Scientist: Which surface does this antibody Fv cover on its target, a DUF6894 family protein from Hyphomicrobiales?

Target: MPRYKFHVYDGRSDVRPDEEELPDADAARREGIRRAGATLVLDAQILRPDTEWRLEVKDERGLVLYRMDFSITASSAVAR

Starting Fv: VH: DVQLQESGPGLVKPSQSLSLTCSVTGYSIEMPGRSNWIRQFPGNKLEWMGYISYTGNTNYNPSLKNRVSITRDTSKNQFFLKLNSVTAEDTARYYCTRRHFRREYWGQGTLVTVSA VL: DIVMTQSQKFMSTSVGDRVSITCKASQNIGNDLAWYQQKPGQSPKLLIYSASSRNTGVPDRFTGSGSGTDFTLTINNMKSEDLADYFCQQDLRNTYTFGAGTKLELK

The predicted pose of the binder on its target:
Amino acid sequence: MPRYKFHVYDGRSDVRPDEEELPDADAARREGIRRAGATLVLDAQILRPDTEWRLEVKDERGLVLYRMDFSITASSAVAR
Amino acid sequence: DVQLQESGPGLVKPSQSLSLTCSVTGYSIEMPGRSNWIRQFPGNKLEWMGYISYTGNTNYNPSLKNRVSITRDTSKNQFFLKLNSVTAEDTARYYCTRRHFRREYWGQGTLVTVSA
Amino acid sequence: DIVMTQSQKFMSTSVGDRVSITCKASQNIGNDLAWYQQKPGQSPKLLIYSASSRNTGVPDRFTGSGSGTDFTLTINNMKSEDLADYFCQQDLRNTYTFGAGTKLELK
């Protein structure tokens, strides 16, 4: 089975990547969504509105197959 | 708050099997991640024993492959270690761990002594 | 199998010192290396992953460096709370191998 890598970028230089053997790129996309969701749940207390956040799904050679972005935009009403 | 707690017999006789349970709270083992067993020998050396992934796939330390099995019960949010044919050299503190990206959770460890 | 070697089992140090702990891999592991800290009576704690990335909550006096086969954990301005065992670990290809550990002690 092909191997895929999952890299999260959350405003730090590197986040420890995960990897998984999956049957194809469609399975890797679905896996990336699950991992993005799990990470966002776990990191909710440290994500700030100006944080650049993305998850990249890569093949074994490092080619980015999917990019998943998450952003929080604060209105001026919350600025103090 | 994610917590892992090891449980099982603290004393096992040689040639028998060691069986341990890791109970996980605050995080579902059906969420992405790997559930590991790691042991620490007298003298502090650490050895990774294997994992079960959230999809049920397993991977074992080759030095233990014929003796170790790792299973889970997702309905109880638990995973298990079985180590067959133990000897005094298997006396160690056994940790369960859970890993997802940089998130890494360790139990407190449980001491297992193999003695007649 | 990848063997991780920490050549010094013990290192004597003083508060305020700069301390460097080394780890060598038996083959090229790129940057797939982690450093763990273990204080007496506690489970290991992840300090550094991907050779040089600090985990959340780790003070910036801890720095990881190196790639390939030679790796270093450096503690700048050593504090008494940093007295612990330190382990390197490779996590290449879904296997995990630990070094034997280095214990920091007061002079």
């Amino acid at each position: 089975m092909p191997r895929y890598k999952f890299h999260v970028y959350d405003g730090r230089s590197d986040v420890r990547p995960d990897e998984e053997e999956l049957p194809d790129a469609d399975a890797a996309r679905r896996e990336g969504i699950r991992r993005a969701g799990a990470t966002l749940v776990l990191d909710a207390q440290i994500l700030r509105p100006d944080t650049e956040w993305r998850l990249e799904v890569k093949d074994e050679r490092g080619l980015v197959l999917y990019r998943m972005d998450f952003s929080i935009t604060a209105s001026s009403a919350v600025a103090r | 708050d994610v917590q892992l707690q090891e449980s099982g017999p603290g004393l096992v006789k040689p040639s028998q099997s060691l069986s341990l349970t890791c109970s996980v709270t605050g995080y579902s083992i059906e969420m992405p991640g790997r559930s590991n067993w790691i042991r620490q020998f007298p003298g502090n050396k650490l050895e990774w024993m294997g994992y079960i992934s959230y999809t049920g796939n397993t991977n074992y330390n080759p030095s233990l492959k014929n003796r170790v099995s790792i299973t889970r019960d997702t309905s109880k949010n638990q995973f298990f270690l079985k180590l067959n044919s133990v000897t005094a050299e298997d006396t160690a503190r056994y940790y369960c761990t859970r890993r997802h990206f940089r998130r890494e959770y360790w139990g407190q460890g449980t001491l297992v002594t193999v003695s007649a | 199998d990848i063997v991780m070697t920490q050549s010094q089992k013990f290192m004597s140090t003083s508060v305020g010192d700069r301390v460097s702990i080394t780890c060598k891999a038996s083959q090229n592991i790129g940057n797939d290396l982690a450093w763990y800290q273990q204080k007496p009576g506690q489970s290991p704690k992840l300090l550094i992953y991907s050779a040089s990335s600090r985990n959340t909550g780790v003070p910036d006096r801890f720095t990881g460096s190196g790639s390939g086969t030679d790796f270093t954990l450096t503690i700048n301005n050593m504090k008494s709370e940093d007295l612990a065992d330190y382990f390197c670990q490779q996590d290449l290809r879904n296997t995990y191998t630990f070094g034997a550990g280095t214990k920091l002690e007061l002079k």

Colleague: A helix, the neighbouring strands and a charged loop. Numbering runs sequentially along each chain, with HC for heavy and LC for light. All structures and outcomes here are model predictions, untested by experiment.

Scientist: Does the opening round's substitution, HC N57T, help or hurt binding?

Colleague: Neither, by prediction. In CDR-H2, N57 only grazes target E20, and threonine makes no lasting contact, so little is lost. The start remains the running best.

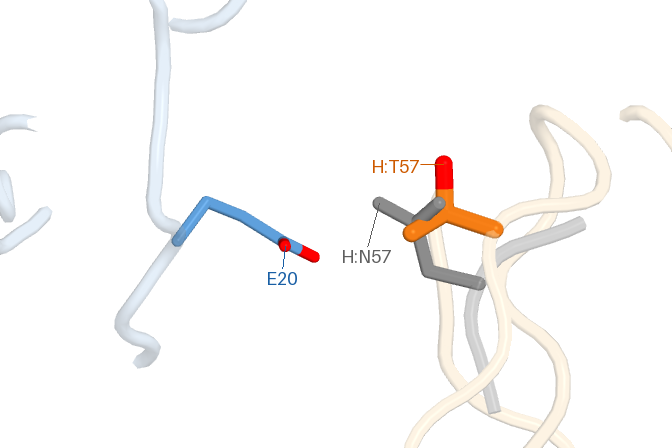
HC N57T near target E20, with the old side chain gray, the new one orange and target residues blue. Throughout, dashed lines are the polar contacts of just the one model drawn; the text counts only contacts that most of the models share.

Scientist: What's your verdict on HC F101H?

Colleague: Unfavourable; predicted binding falls. This CDR-H3 phenylalanine nestles against target F6, V8, V15, P17, D18 and R35, and its backbone hydrogen-bonds to D18. Histidine yields no reliable pose, perhaps because it is too polar for this partly greasy site.

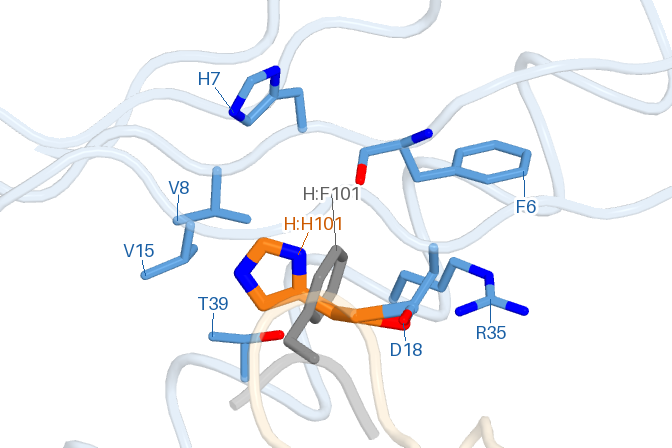
HC F101H amid target F6, V8, V15, D18 and R35.

Scientist: Does HC F101W bind better?

Colleague: No, it is predicted to bind far worse, again without a trustworthy pose. Tryptophan is aromatic too, but its double ring may not fit.

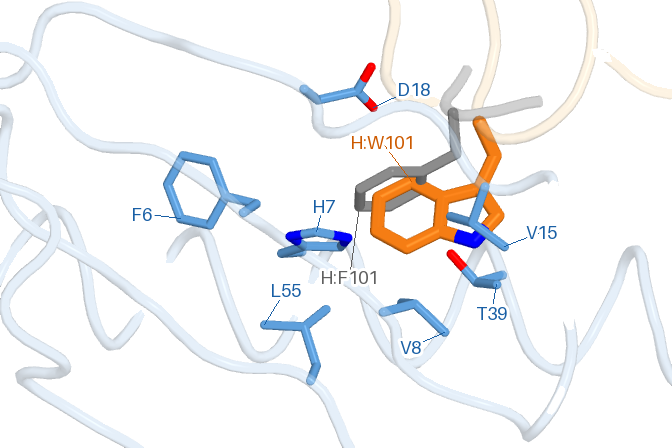
HC F101W amid target F6, V8, V15 and L55.

Scientist: Do HC M31V and P32W together help or hurt?

Colleague: They hurt badly in the model. In CDR-H1, M31 rests on target A38, and P32 on target R34, R35 and A38. The variant cannot be placed confidently. Replacing rigid proline with bulky tryptophan could disturb the loop, but neither substitution can be singled out.

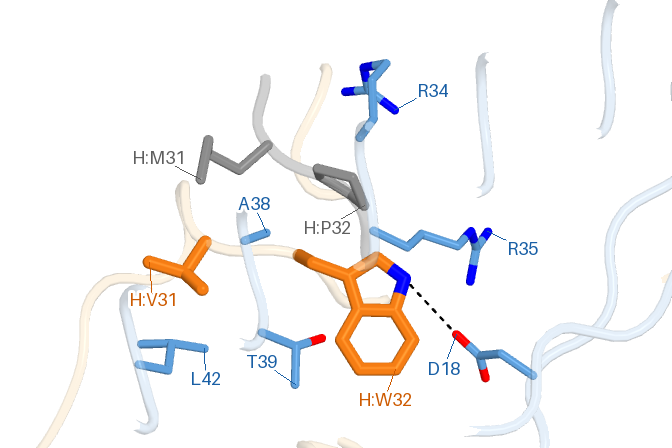
HC M31V and P32W beside target R34, R35 and A38.

Scientist: How would you judge HC P32K with R102H?

Colleague: Very unfavourable; computed binding drops sharply and the pose is uncertain. R102 in CDR-H3 forms salt bridges with target D10 and D43, which a shorter, mostly neutral histidine would struggle to keep. Lysine at HC 32 would also approach the helix's arginines. Either could matter.

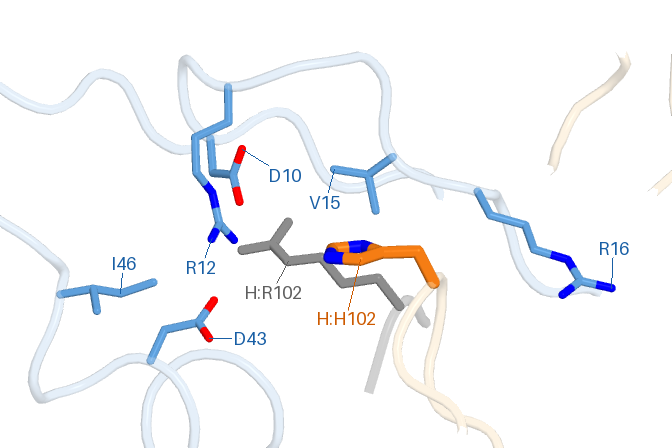
HC R102H near target D10, R12, V15 and D43.

Scientist: Does HC F101I improve binding?

Colleague: No, predicted binding is worse, with no dependable pose. Isoleucine is hydrophobic but branched. Taken with histidine and tryptophan, it suggests the site wants a flat, nonpolar ring of phenylalanine's size.

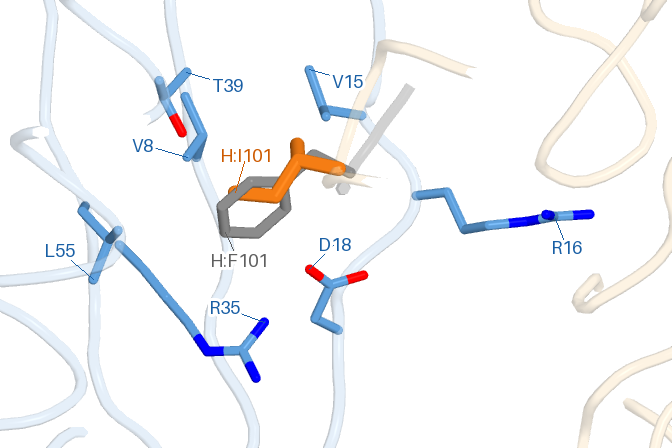
HC F101I amid target V8, V15, D18 and L55.

Scientist: Is HC R99K a help or a hindrance?

Colleague: A large hindrance, the model says. R99 in CDR-H3 lies against target R16 despite their like charges. Lysine keeps the charge, yet no convincing pose emerges. Arginine's flat end group may stack in a way lysine cannot.

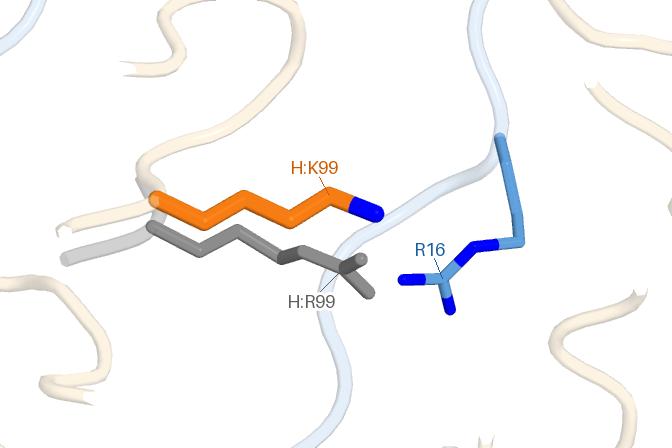
HC R99K beside target R16.

Scientist: Your verdict on LC A34V?

Colleague: Neutral; predicted binding is flat. Either side chain at this CDR-L1 position only brushes target R16. LC Q89 loses its hydrogen bond to R16, apparently at little cost. The start is still the running best.

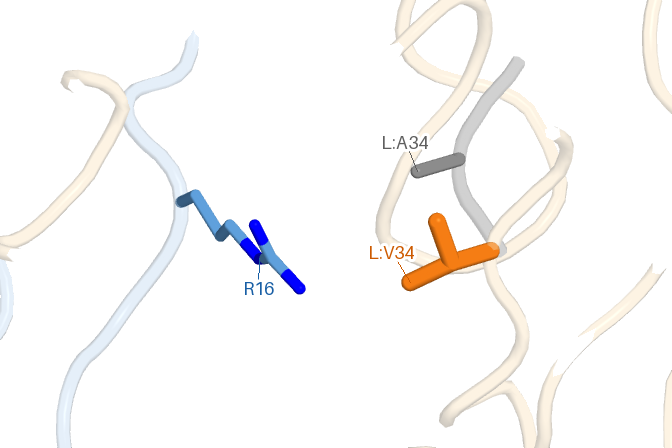
LC A34V near target R16.

Scientist: Does HC H100F make it bind better?

Colleague: Yes, predicted binding rises. In CDR-H3, histidine contacts just target A38, whereas phenylalanine spreads across R35, A38, T39 and L42. The larger nonpolar ring probably covers the helix face better. This becomes the running best.

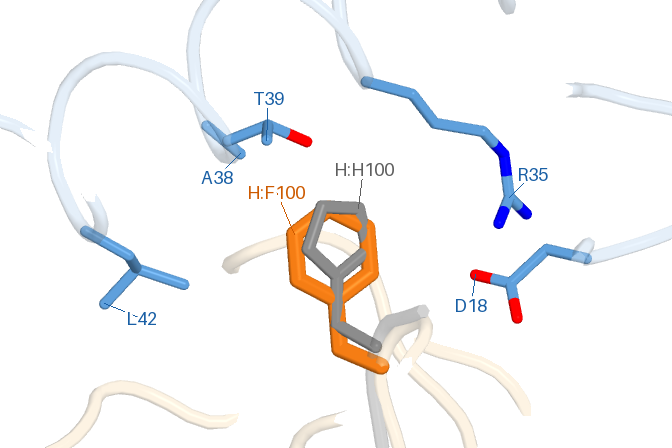
HC H100F against target R35, A38, T39 and L42.

Scientist: Do LC Y49V and S50R together help or hurt?

Colleague: They help, by prediction, and both carry forward. Framework Y49 lies on target V15 and R16; valine keeps only R16. In CDR-L2, S50 skims the same loop, while arginine lies along target D14 through P17 and forms a salt bridge with D14.

Elsewhere, HC F101 gains target L55 and HC R102 gains target R12 and S13, though HC P32, Y54 and F101 each give up a contact. This round cannot divide the credit.

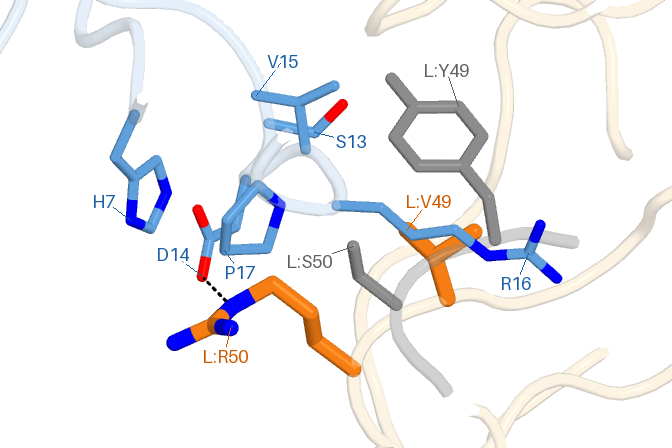
LC Y49V and S50R beside target D14, V15, R16 and P17.

Scientist: How do you rate LC D91E?

Colleague: Neutral; computed binding hardly moves. In the running best, this CDR-L3 aspartate scarcely reaches target R16, while the longer glutamate forms a salt bridge with it. The contacts don't explain why that brings no gain. D91 stays.

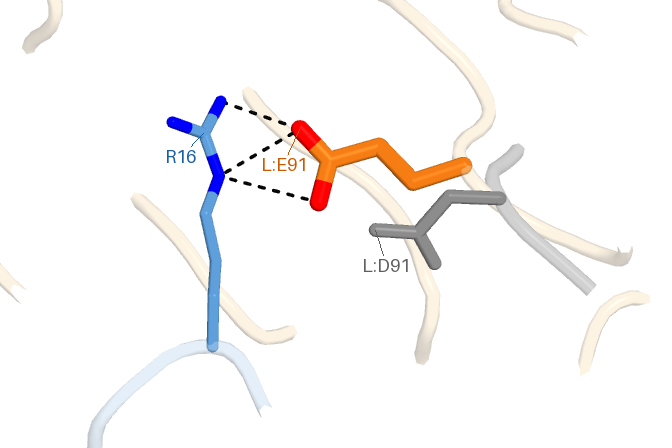
LC D91E beside target R16.

Scientist: Does HC F100M with LC R50S bind better?

Colleague: No, far worse in the prediction. Methionine keeps target A38 but loses R35 and L42, and serine gives up the salt bridge to target D14. HC S53, T55 and N57 also lose hydrogen bonds to target E20, although a few contacts return elsewhere. Both substitutions plausibly contribute, and neither is kept.

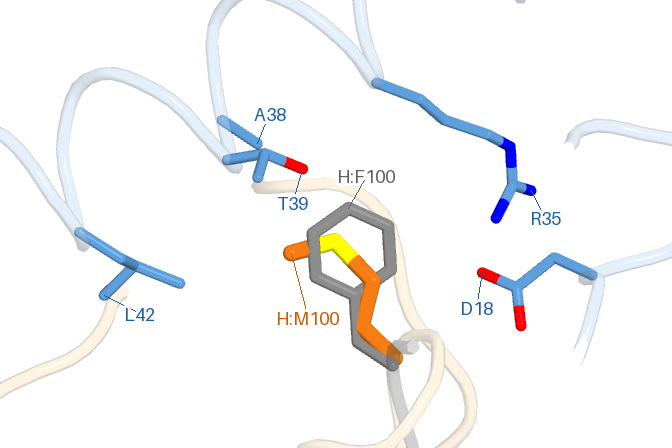
HC F100M against target R35, A38, T39 and L42.

Scientist: Does HC Y27T hurt or help?

Colleague: Neither, in the model. The CDR-H1 tyrosine leans on target L42, and threonine makes no steady contact. That packing seems dispensable, perhaps because HC F100 also covers L42. The running best keeps Y27.

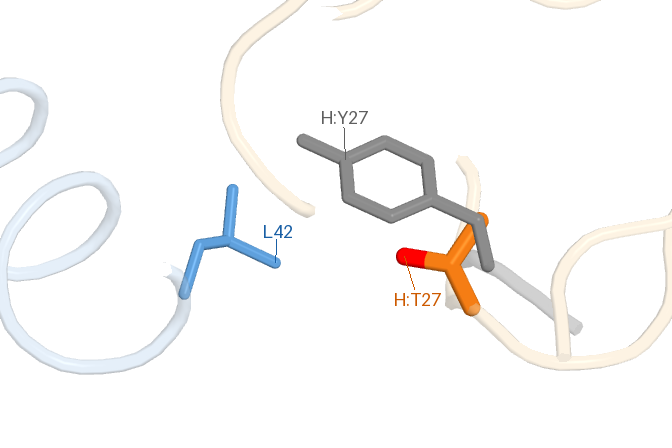
HC Y27T near target L42.

Scientist: What verdict does HC R34K get?

Colleague: Favourable; predicted binding goes up. The CDR-H1 arginine touches target E19 and hydrogen-bonds to its backbone. Lysine keeps that bond and adds salt bridges to target D18 and E20, despite target R35 nearby. Its compact charged tip may fit better between the acids. LC R93 also gains a salt bridge to target E60, while approaching target R3. This is the new running best.

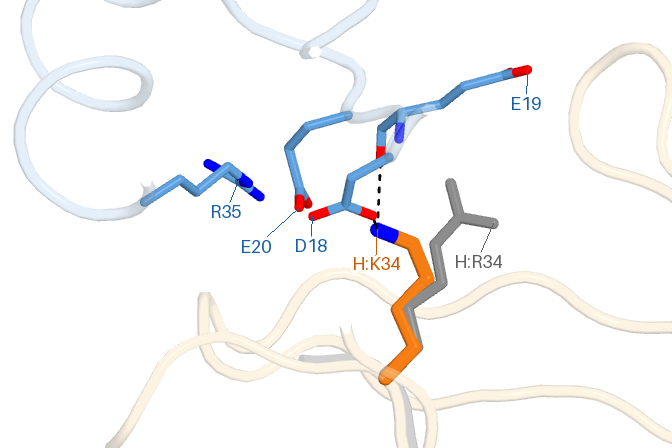
HC R34K among target D18, E19, E20 and R35.

Scientist: Does LC R50S alone improve binding?

Colleague: No, predicted binding weakens. Serine loses the salt bridge to target D14 and most of the loop packing, and LC Y36 loses a hydrogen bond to target R16. Since LC V49 is unchanged, this supports a contribution from the arginine itself. R50 stays.

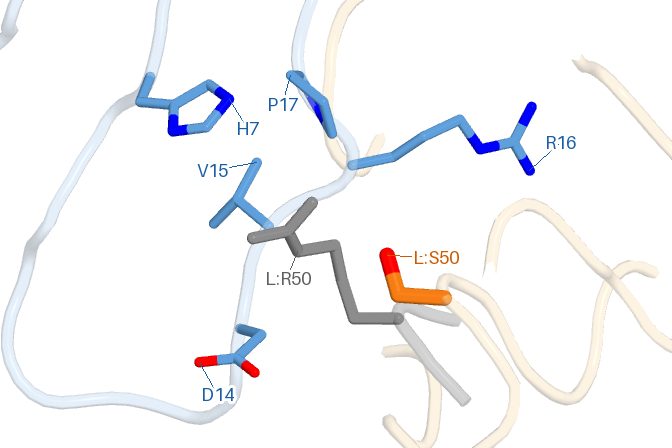
LC R50S beside target D14, V15, R16 and P17.

Scientist: Which design is best overall?

Colleague: The one with HC R34K and H100F plus LC Y49V and S50R. It is predicted to bind far better than the start, with a confidently modelled interface.

Its sequence: VH: DVQLQESGPGLVKPSQSLSLTCSVTGYSIEMPGKSNWIRQFPGNKLEWMGYISYTGNTNYNPSLKNRVSITRDTSKNQFFLKLNSVTAEDTARYYCTRRFFRREYWGQGTLVTVSA VL: DIVMTQSQKFMSTSVGDRVSITCKASQNIGNDLAWYQQKPGQSPKLLIVRASSRNTGVPDRFTGSGSGTDFTLTINNMKSEDLADYFCQQDLRNTYTFGAGTKLELK

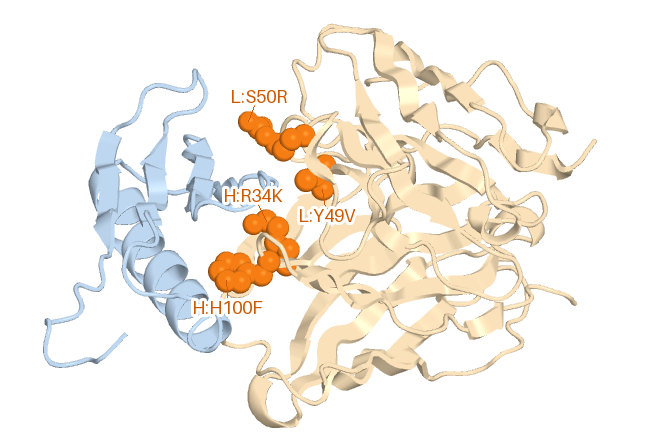
The whole final complex, with the target pale blue, the binder pale orange and side chains that differ from the start as orange spheres.

Scientist: So what does this target want from a binder?

Colleague: The predictions favor two phenylalanines: HC F100 on the target helix from R35 to L42, and HC F101 against target F6, V8 and L55. Around them, they favor positive side chains meeting target acids: HC K34 at D18 and E20, and LC R50 at D14. HC R102 and R103 bridge to target D10 and D43 in the final model, though neither was varied alone.

They argue against histidine, tryptophan or isoleucine at HC 101, lysine at HC 99 and serine at LC 50. Replacing HC P32 looks risky, though it was only changed in pairs. An extra salt bridge to target R16 from LC 91 brings no predicted gain.